Substitutions in a two-helix minibinder against ferredoxin

The target was a protein annotated as a ferredoxin, with this sequence: MTHHISAMINSHPRTANGTGGRLDKEKLADCIAACFECAQTSGACADACLGEDMVSELTTCIRTDLDCADVCAATGAVLSRQTGTNAEIVRATLEACRTACAVCAEECEQHAGMHEHCRICAEACHRCETACADLLATLT

Its binding site was a mostly helical surface, where charged side chains flanked a small, uncharged patch at the end of a helix. The binder was a 68-residue minibinder that began as: SLSEQIDESRRRIVELSDKQQPINKKMKKADGGEKARLAAEFAVLDAEAQAFMARKKALRDLYRALNQ

Predicted structure:
């Protein structure tokens, strides 16, 4: 889960020697992990929705899953880089990811009573939304 | 706090969806009056979950407004 991500952050030449005050390495690592897990889970949920007999009632869920998966994958990648970091890009990316995760979690919740994969996805999206919000709070 | 109230709403939604899943499984195998009875039970839980979803959304909108 996050121990490999934390190890890369702690050994990175641009973050290894810093005080922790401006960069919260634990929140960064948690957010990276949450983003990639959400990307995988949202993509898998969209595909599971396509396999349901009632797929016609899941088209909005599929679409929000796909959007969330793409935004989360991109966010995880951007956050994994510490050289030449642009604060405006990081903030905008985190805000977009938080929004995509919130929208996806709300949509998946609508279907969680009937589809366990939607319940699982909603939880992953909520975790990722929270991780993005927590990391954003450290940037101000 | 708003964050605690949002988290509580989310937990209540999860609890309700967990109760709905076995009912849904039974409905798929049921017919006639049994299916209608199970559908009504599912719908009561769904109405409760929708209320918490609406509450959660309102609290999140307020949280965002206060932290702009």
């Amino acid at each position: 889960m996050t121990h490999h991500i934390s190890a890369m952050i702690n050994s990175h030449p641009r973050t290894a020697n810093g005080t922790g005050g401006r960069l919260d390495k634990e929140k960064l690592a948690d957010c990276i992990a949450a983003c990639f897990e959400c990307a995988q889970t949202s993509g898998a949920c969209a595909d599971a929705c396509l396999g349901e007999d009632m797929v016609s009632e899941l088209t909005t869920c599929i679409r929000t899953d796909l959007d969330c998966a793409d935004v989360c994958a991109a966010t995880g990648a951007v956050l994994s880089r510490q050289t030449g970091t642009n604060a405006e890009i990081v903030r905008a990316t985190l805000e977009a990811c938080r929004t995509a995760c919130a929208v996806c979690a709300e949509e998946c919740e609508q279907h969680a009573g009937m589809h366990e994969h939607c319940r699982i996805c909603a939880e992953a999206c909520h975790r990722c939304e929270t991780a993005c919000a927590d990391l954003l709070a450290t940037l101000t | 706090s708003l964050s605690e109230q949002i988290d509580e709403s989310r937990r209540r939604i999860v609890e309700l969806s967990d109760k709905q899943q076995p009912i849904n499984k039974k409905m798929k195998k049921a017919d006639g009056g049994e299916k209608a009875r199970l559908a009504a039970e599912f719908a009561v839980l769904d109405a409760e979950a929708q209320a918490f979803m609406a509450r959660k959304k309102a609290l999140r909108d307020l949280y965002r407004a206060l932290n702009q």

All structures and effects on binding described here were computed, and none was measured in an experiment.

In the starting model, the binder's first helix ran from target His126, past Glu109 and Arg119, to the patch formed by Ala112, Gly113 and Met114. Its second helix met the same patch and continued past target Gln110 and Glu109 to Glu129. Each trial was made from the best design so far, called the incumbent, and compared with it. Substitutions always refer to the binder.

The first trial was K56T, in the second helix, where binder Lys56 formed a salt bridge with target Glu109. Against the target, this form was predicted to perform worse than the starting design. The variant could not be placed reliably on the target. Threonine is short and uncharged, so loss of the salt bridge was the likely cause.

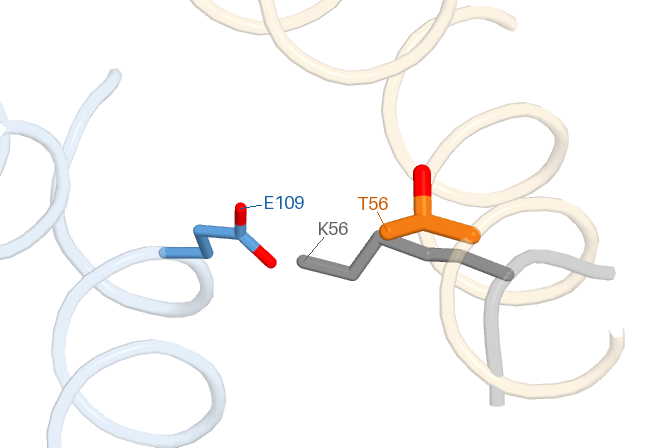
K56T beside target Glu109, with the old side chain in gray, the new one in orange and the target's residues in blue. Here and below, any dashes link polar atoms that lie close in one sampled model; the text goes by what most predictions agree on, which may be fewer bonds.

The second trial, S17V/K56T/R60H, changed the same lysine along with binder Ser17, which rested against target Ala112, and binder Arg60, which paired with target Glu129. In the model, the combination left the binder worse at binding. No dependable arrangement of the complex emerged. Since K56T had been unfavorable alone, the result said little about the other two substitutions.

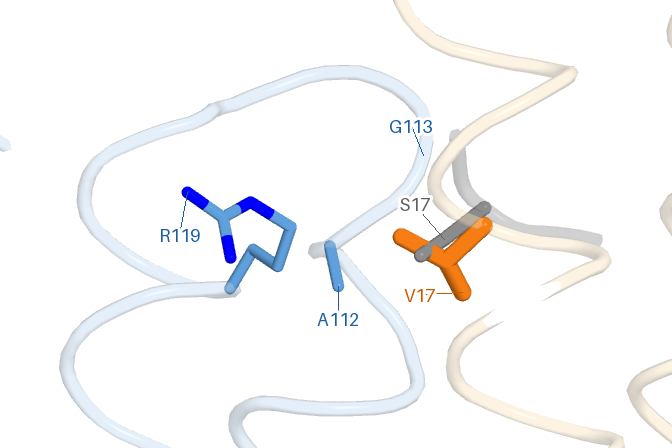
S17V with target Ala112, Gly113 and Arg119.

In I13N/D18E/K56Y, the third trial, the outgoing Ile13 and Lys56 both met target Glu109, while binder Asp18 formed a salt bridge with target Arg119. The predicted result was a loss of binding, and the starting design remained the incumbent. The binder's position was uncertain. Glutamate preserved the charge at position 18, making the other two substitutions the more natural suspects, though none was isolated.

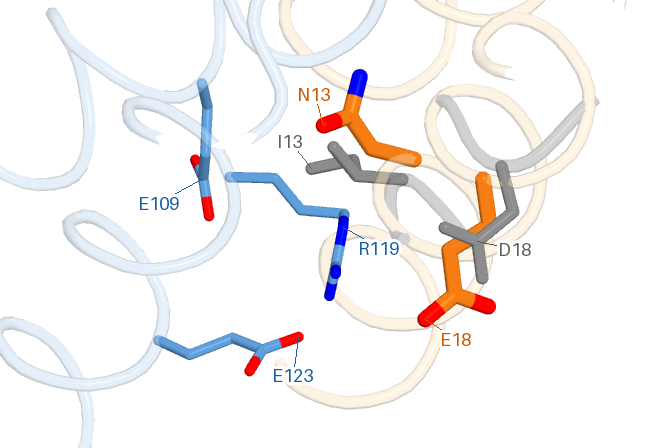
D18E and I13N with target Glu109, Arg119 and Glu123.

The fourth trial, R64Y, replaced an arginine near the end of the binder's second helix that had no persistent contact with the target. The substitution was computed to enhance affinity, and the variant became the incumbent. Tyr64 lay against target Arg98 and Ala133 and hydrogen-bonded to Glu129. Elsewhere, binder Gln21 gained a backbone-to-backbone hydrogen bond with target Gly113, and binder Lys57 a salt bridge with target Glu106. An uncharged side chain able to pack probably suited the neighborhood of Arg98 better than another positive charge.

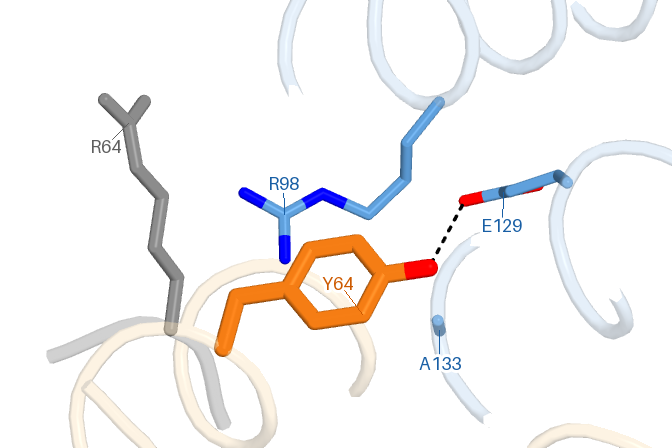
R64Y with target Arg98, Glu129 and Ala133.

The fifth trial was D7T/K56Y/R60L. Binder Asp7 only grazed target His126, and Lys56 paired with target Glu109. Binder Arg60 now lay on target Ala102 and bridged to both Glu106 and Glu129. The substitutions were expected to weaken the complex greatly. No trustworthy bound structure resulted, but removing two positive charges from opposite a cluster of glutamates was a plausible cause.

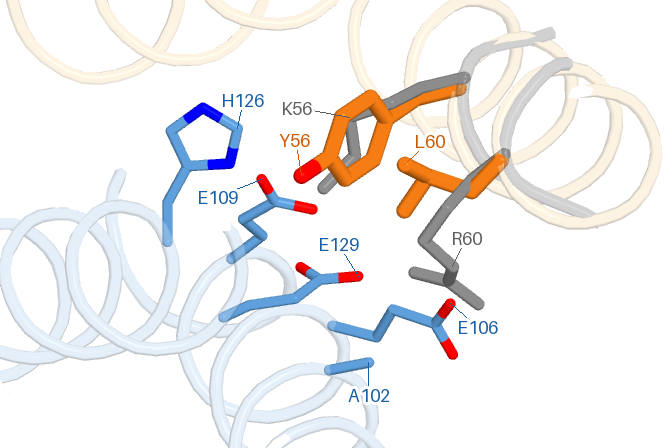
K56Y and R60L, laid onto the earlier design's pose, with target Ala102, Glu106, Glu109, His126 and Glu129.

The sixth trial, S17D/D18K/R60P, replaced the serine beside target Ala112, the aspartate paired with target Arg119, and again binder Arg60. With these substitutions, predicted binding was sharply diminished. The model settled on no clear placement. Proline could have disrupted the second helix as well as removing its arginine's salt bridges, although the new charges on the first helix may also have contributed.

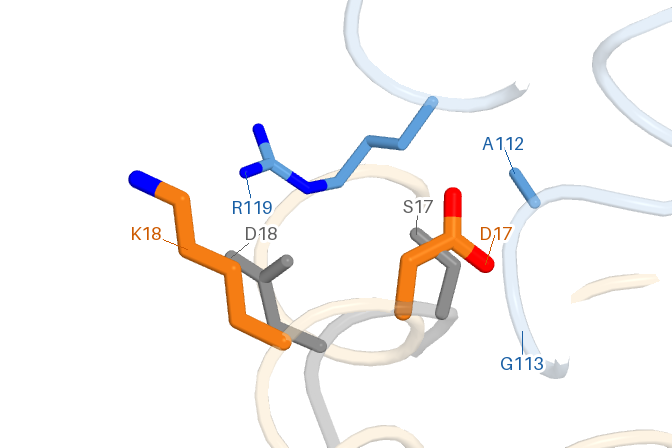
S17D and D18K with target Ala112, Gly113 and Arg119.

The seventh trial applied K56T to the Tyr64 incumbent, in which binder Lys56 still paired with target Glu109. This form was predicted to perform worse than the incumbent. Here the complex could be modelled, and Thr56 made no lasting contact with the target. That supported the inference that the position needed lysine's reach and charge.

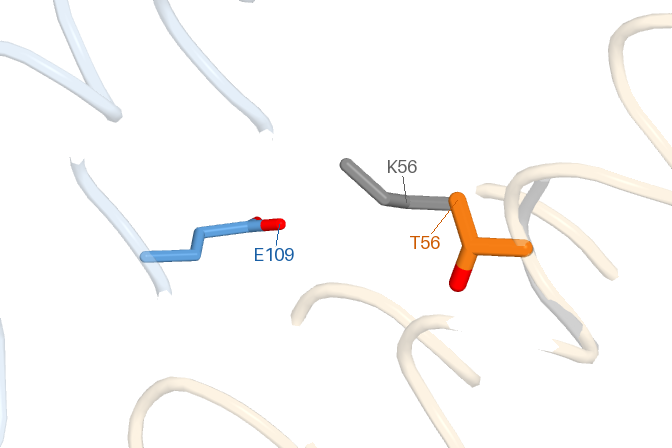
K56T with target Glu109.

The eighth trial, R10F, changed a first-helix arginine that leaned on target His126. In the model, it left the binder far better at binding, and it was carried forward. Phe10 kept the contact with target His126 and added Glu109, Ala122 and Glu123, while binder Asp7 gained a hydrogen bond to that histidine. The ring appeared to fill a niche lined by alanine, histidine and the carbon portions of the glutamates, a reminder that charged residues can offer nonpolar surface.

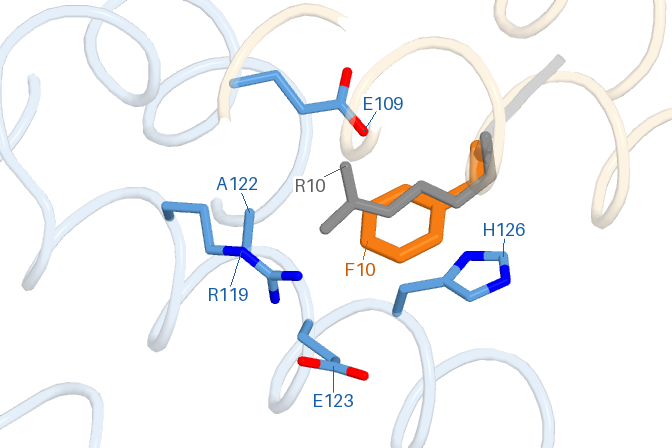
R10F with target Glu109, Arg119, Ala122, Glu123 and His126.

The ninth trial, F10G/Q50L/K57R, altered that phenylalanine together with binder Gln50, which hydrogen-bonded to target Gln110, and binder Lys57, which paired with target Glu106. A large loss of binding was predicted. The variant had no reliable pose to inspect. Glycine would leave the niche empty and also favors helices poorly, but its effect could not be separated from the others.

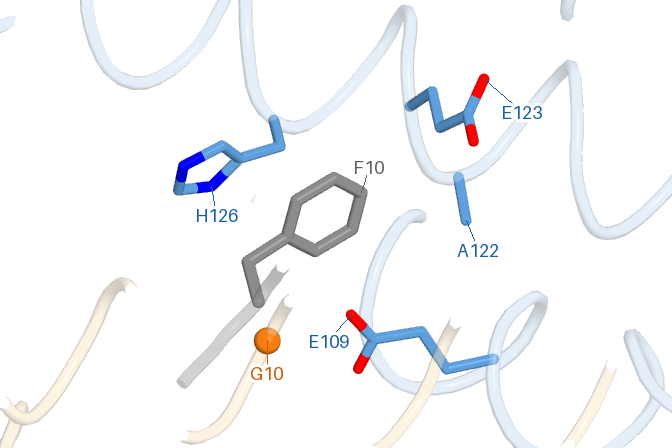
F10G with target Glu109, Ala122, Glu123 and His126.

In the tenth trial, I13H replaced an isoleucine that sat against target Glu109. The substitution was computed to reduce affinity greatly. His13 still touched that glutamate and even hydrogen-bonded to its backbone, but binder Gln21 lost its packing against target Gly113, and binder Gln50 its bond to target Gln110. The polar ring may have shifted the binder enough to cost more elsewhere than it gained locally.

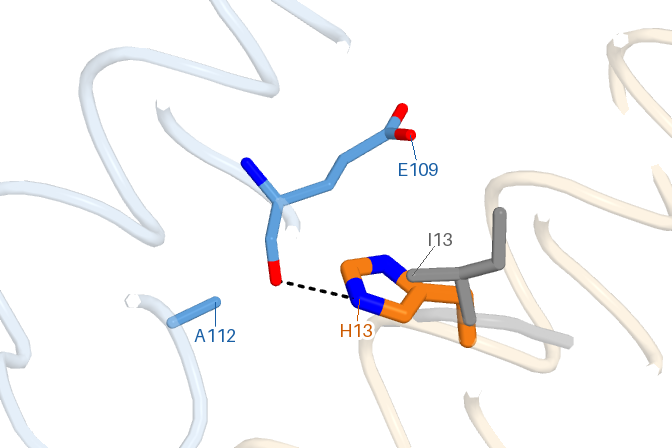
I13H with target Glu109 and Ala112.

The eleventh trial, F10T, changed only the ring that lay among target Glu109, Ala122, Glu123 and His126. It was expected to weaken the complex severely. Thr10 reached only the histidine, binder Asp7 lost its hydrogen bond there, and binder Gln21 no longer packed against target Gly113. Threonine was probably too small to span the niche.

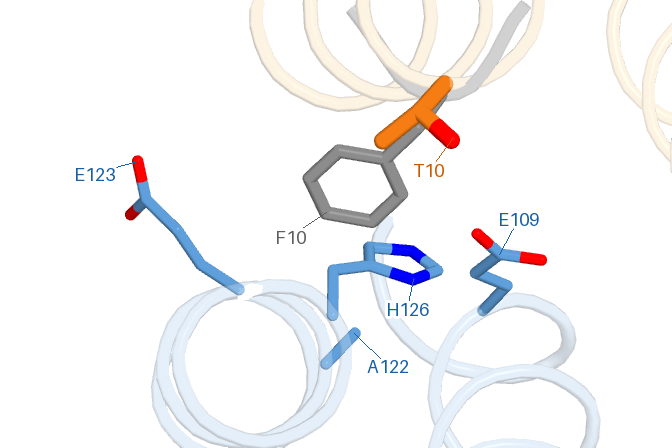
F10T with target Glu109, Ala122, Glu123 and His126.

The twelfth trial was F10Y/N24D/Q50E. Besides binder Phe10, it involved Asn24, which touched target Met114 and hydrogen-bonded to its backbone, and Gln50, the partner of target Gln110. Modelled binding was greatly diminished. Tyr10 contacted only target His126, Asp24 kept the packing without the hydrogen bond, and Glu50 had no stable partner. The bridge from binder Lys57 to target Glu106 also disappeared. The niche may have lacked room for a hydroxyl, and the added negative charges may have suited an acidic site poorly.

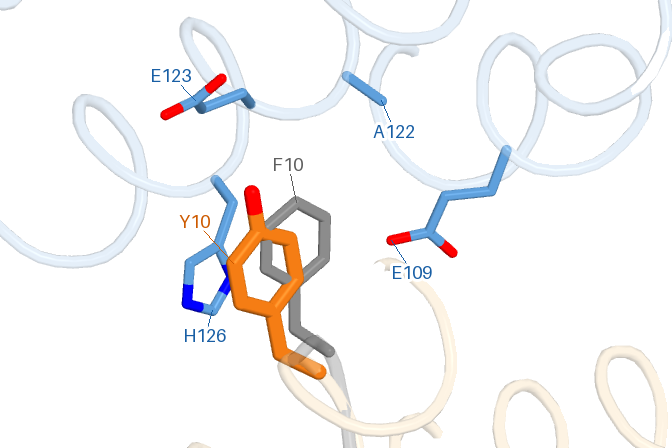
F10Y with target Glu109, Ala122, Glu123 and His126.

The thirteenth trial, D7N, replaced the aspartate hydrogen-bonded to target His126 with its neutral amide counterpart. This form was predicted to perform on a par with the incumbent and was not adopted. Asn7 also bonded to the histidine, suggesting that the contact did not need a negative charge.

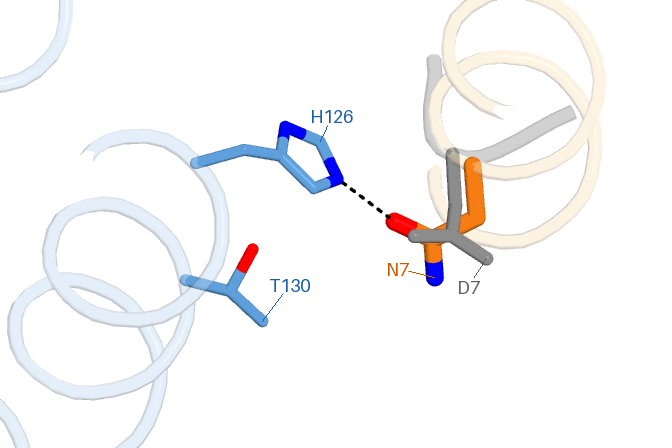
D7N with target His126 and Thr130.

The fourteenth trial, D18R, reversed the charge of the binder residue paired with target Arg119. In the model, the binder was left no better or worse at binding, so the incumbent stayed. Arg18 lay against Arg119 despite their like charges and formed a salt bridge with target Glu123. Binder Val14 also reached that glutamate, while binder Gln21 lost its packing on target Gly113. The gains and losses seemed to cancel, and the original salt bridge looked replaceable.

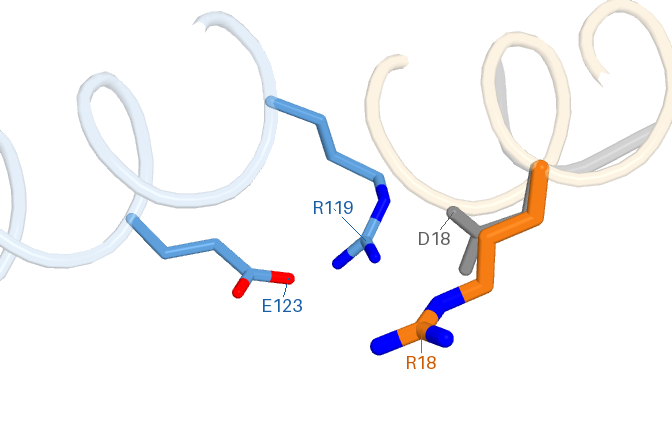
D18R with target Arg119 and Glu123.

In the fifteenth trial, Q21I replaced a glutamine that hydrogen-bonded to the backbone of target Ala112 and touched Gly113 and Glu116. The predicted result was essentially no change in binding, and the glutamine was retained. Ile21 lay against target Gly113, Glu116 and Arg119, so extra packing may have made up for the missing hydrogen bond.

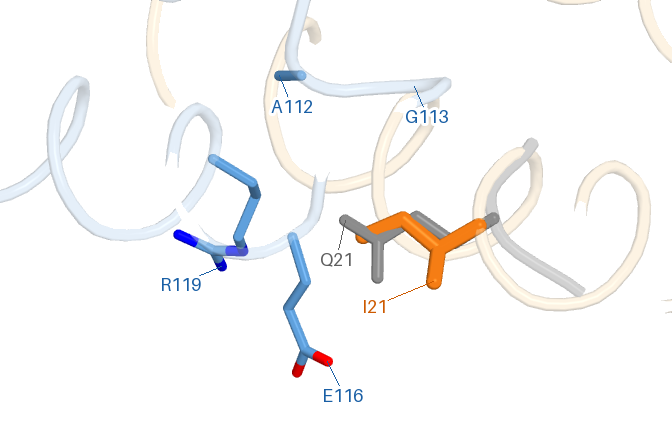
Q21I with target Ala112, Gly113, Glu116 and Arg119.

The sixteenth trial, Y64F, removed the hydroxyl from binder Tyr64, which rested on target Arg98 and hydrogen-bonded to Glu129. The substitution was computed to be roughly neutral for affinity and was not kept. Phe64 stayed against the arginine without the hydrogen bond, implying that packing mattered more here than the hydroxyl.

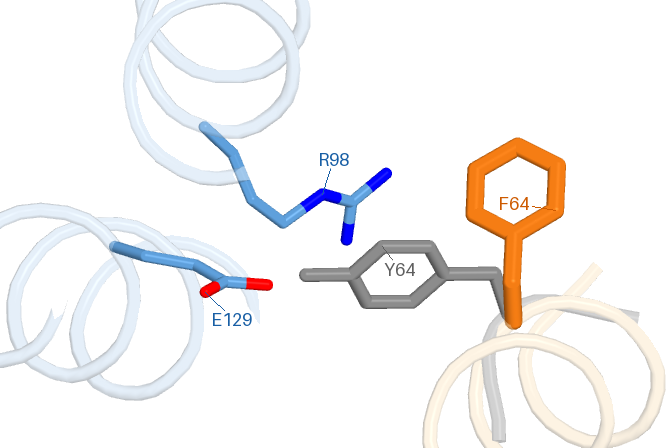
Y64F with target Arg98 and Glu129.

The seventeenth trial, D18L/N24Y/Y64M, changed the binder residues that made polar contacts with target Arg119, the Met114 backbone and Glu129, respectively. The combination was expected to strengthen the complex, and it became the incumbent. Those polar contacts were gone, leaving Leu18 against target Arg119, Tyr24 against target Met114 and Met64 against target Arg98. Binder Val14 gained contact with target Glu123, and binder Arg60 came close to the like-charged Arg98. Binder Gln21 lost its bond to target Ala112 and its packing on Gly113. Broader nonpolar contact along the first helix may have outweighed the losses, but no single substitution could be credited.

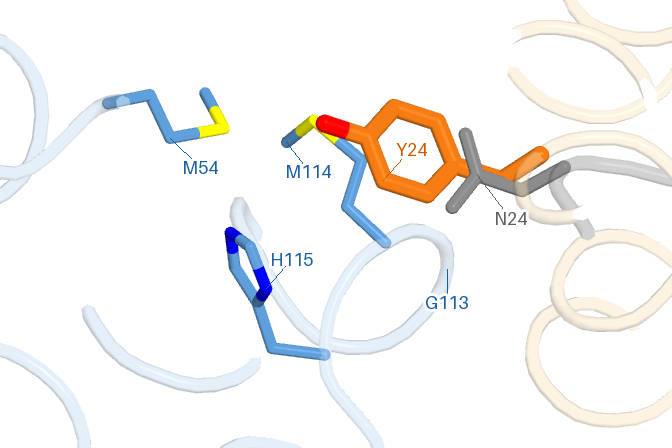
N24Y with target Met54, Gly113, Met114 and His115.

The eighteenth trial, F10I/S17K/K57G, changed the binder's ring in the niche, its serine beside target Ala112, and a lysine that by now only brushed target Glu106. Predicted binding was much diminished. Ile10 touched only target His126, and Gly57 made no sustained contact. Lys17 lay on target Ala112 and Gly113 and bonded to the Glu109 backbone, while binder Gln21 gained contacts with target Ala112, Gly113 and Glu116. However, binder Asp7, Met53 and Lys56 lost their respective interactions with target His126, Gln110 and Glu109. A poorly filled niche and the broken salt bridge were plausible causes, consistent with the earlier single substitutions.

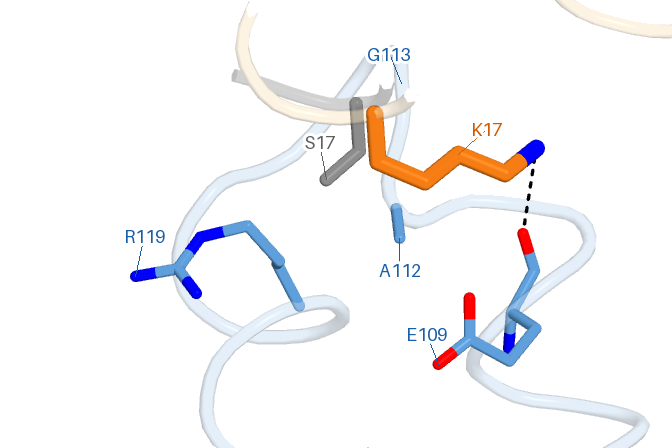
S17K with target Glu109, Ala112, Gly113 and Arg119.

The nineteenth trial was D7Q/Q21Y/Q50L. Each outgoing residue made hydrogen bonds: Asp7 to target His126, Gln21 to the target backbone at Gly113, Met114 and Glu116, and Gln50 to target Gln110. This form was predicted to perform far worse than the incumbent. It could not be positioned with confidence, so no contacts were available to explain the result. Lost hydrogen bonds and crowding by the tyrosine were both possible.

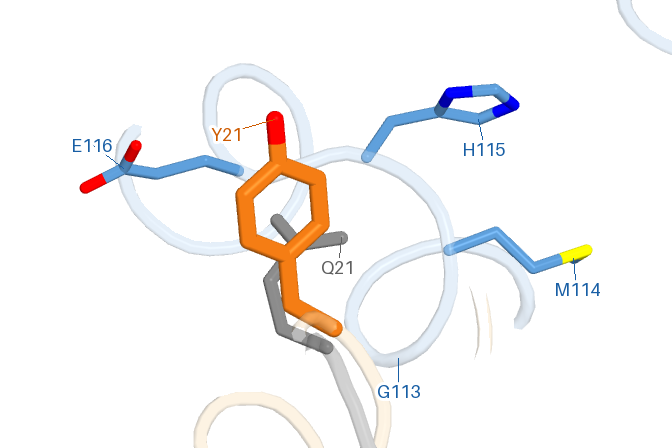
Q21Y, laid onto the earlier design's pose, with target Gly113, Met114, His115 and Glu116.

The best design overall came from the seventeenth trial and differed from the start by R10F/D18L/N24Y/R64M. It was predicted to bind far better than the starting design, and its interface was modelled with confidence. Its sequence was: SLSEQIDESFRRIVELSLKQQPIYKKMKKADGGEKARLAAEFAVLDAEAQAFMARKKALRDLYMALNQ

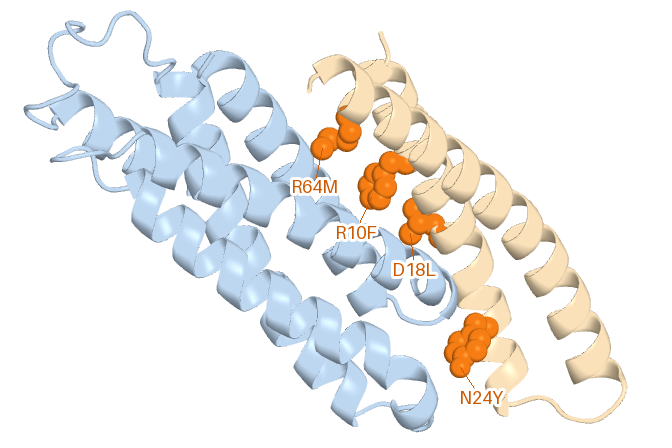
The whole final complex, with the target in pale blue, the binder in pale orange and the side chains that differ from the start as orange spheres.

Above all, the predictions favored phenylalanine at binder position 10, seated among target Glu109, Ala122, Glu123 and His126. Arginine and threonine ranked far below it, as did combinations containing glycine, isoleucine or tyrosine. Around target Glu109, they favored isoleucine over histidine at binder position 13, and the long, positive lysine over threonine at position 56. Binder Arg60, facing target Glu129, and Gln50, facing target Gln110, also seemed worth keeping, as did the small Ser17, though these were changed only in combinations. Binder Val14, Gln20, Phe42 and Met53 supplied further packing and went untested.

Toward the edges of the site, the predictions favored a sizeable uncharged side chain at binder position 64, against target Arg98. Leucine at 18 and tyrosine at 24 were favored as a set with methionine at 64. There was some latitude, since the binder tolerated asparagine at 7, arginine at 18 and isoleucine at 21. The changes to avoid, on this computed evidence, were shrinking the side chain at 10, removing the positive charges at 56 and 60, and accepting a new local hydrogen bond at the expense of contacts elsewhere in the interface.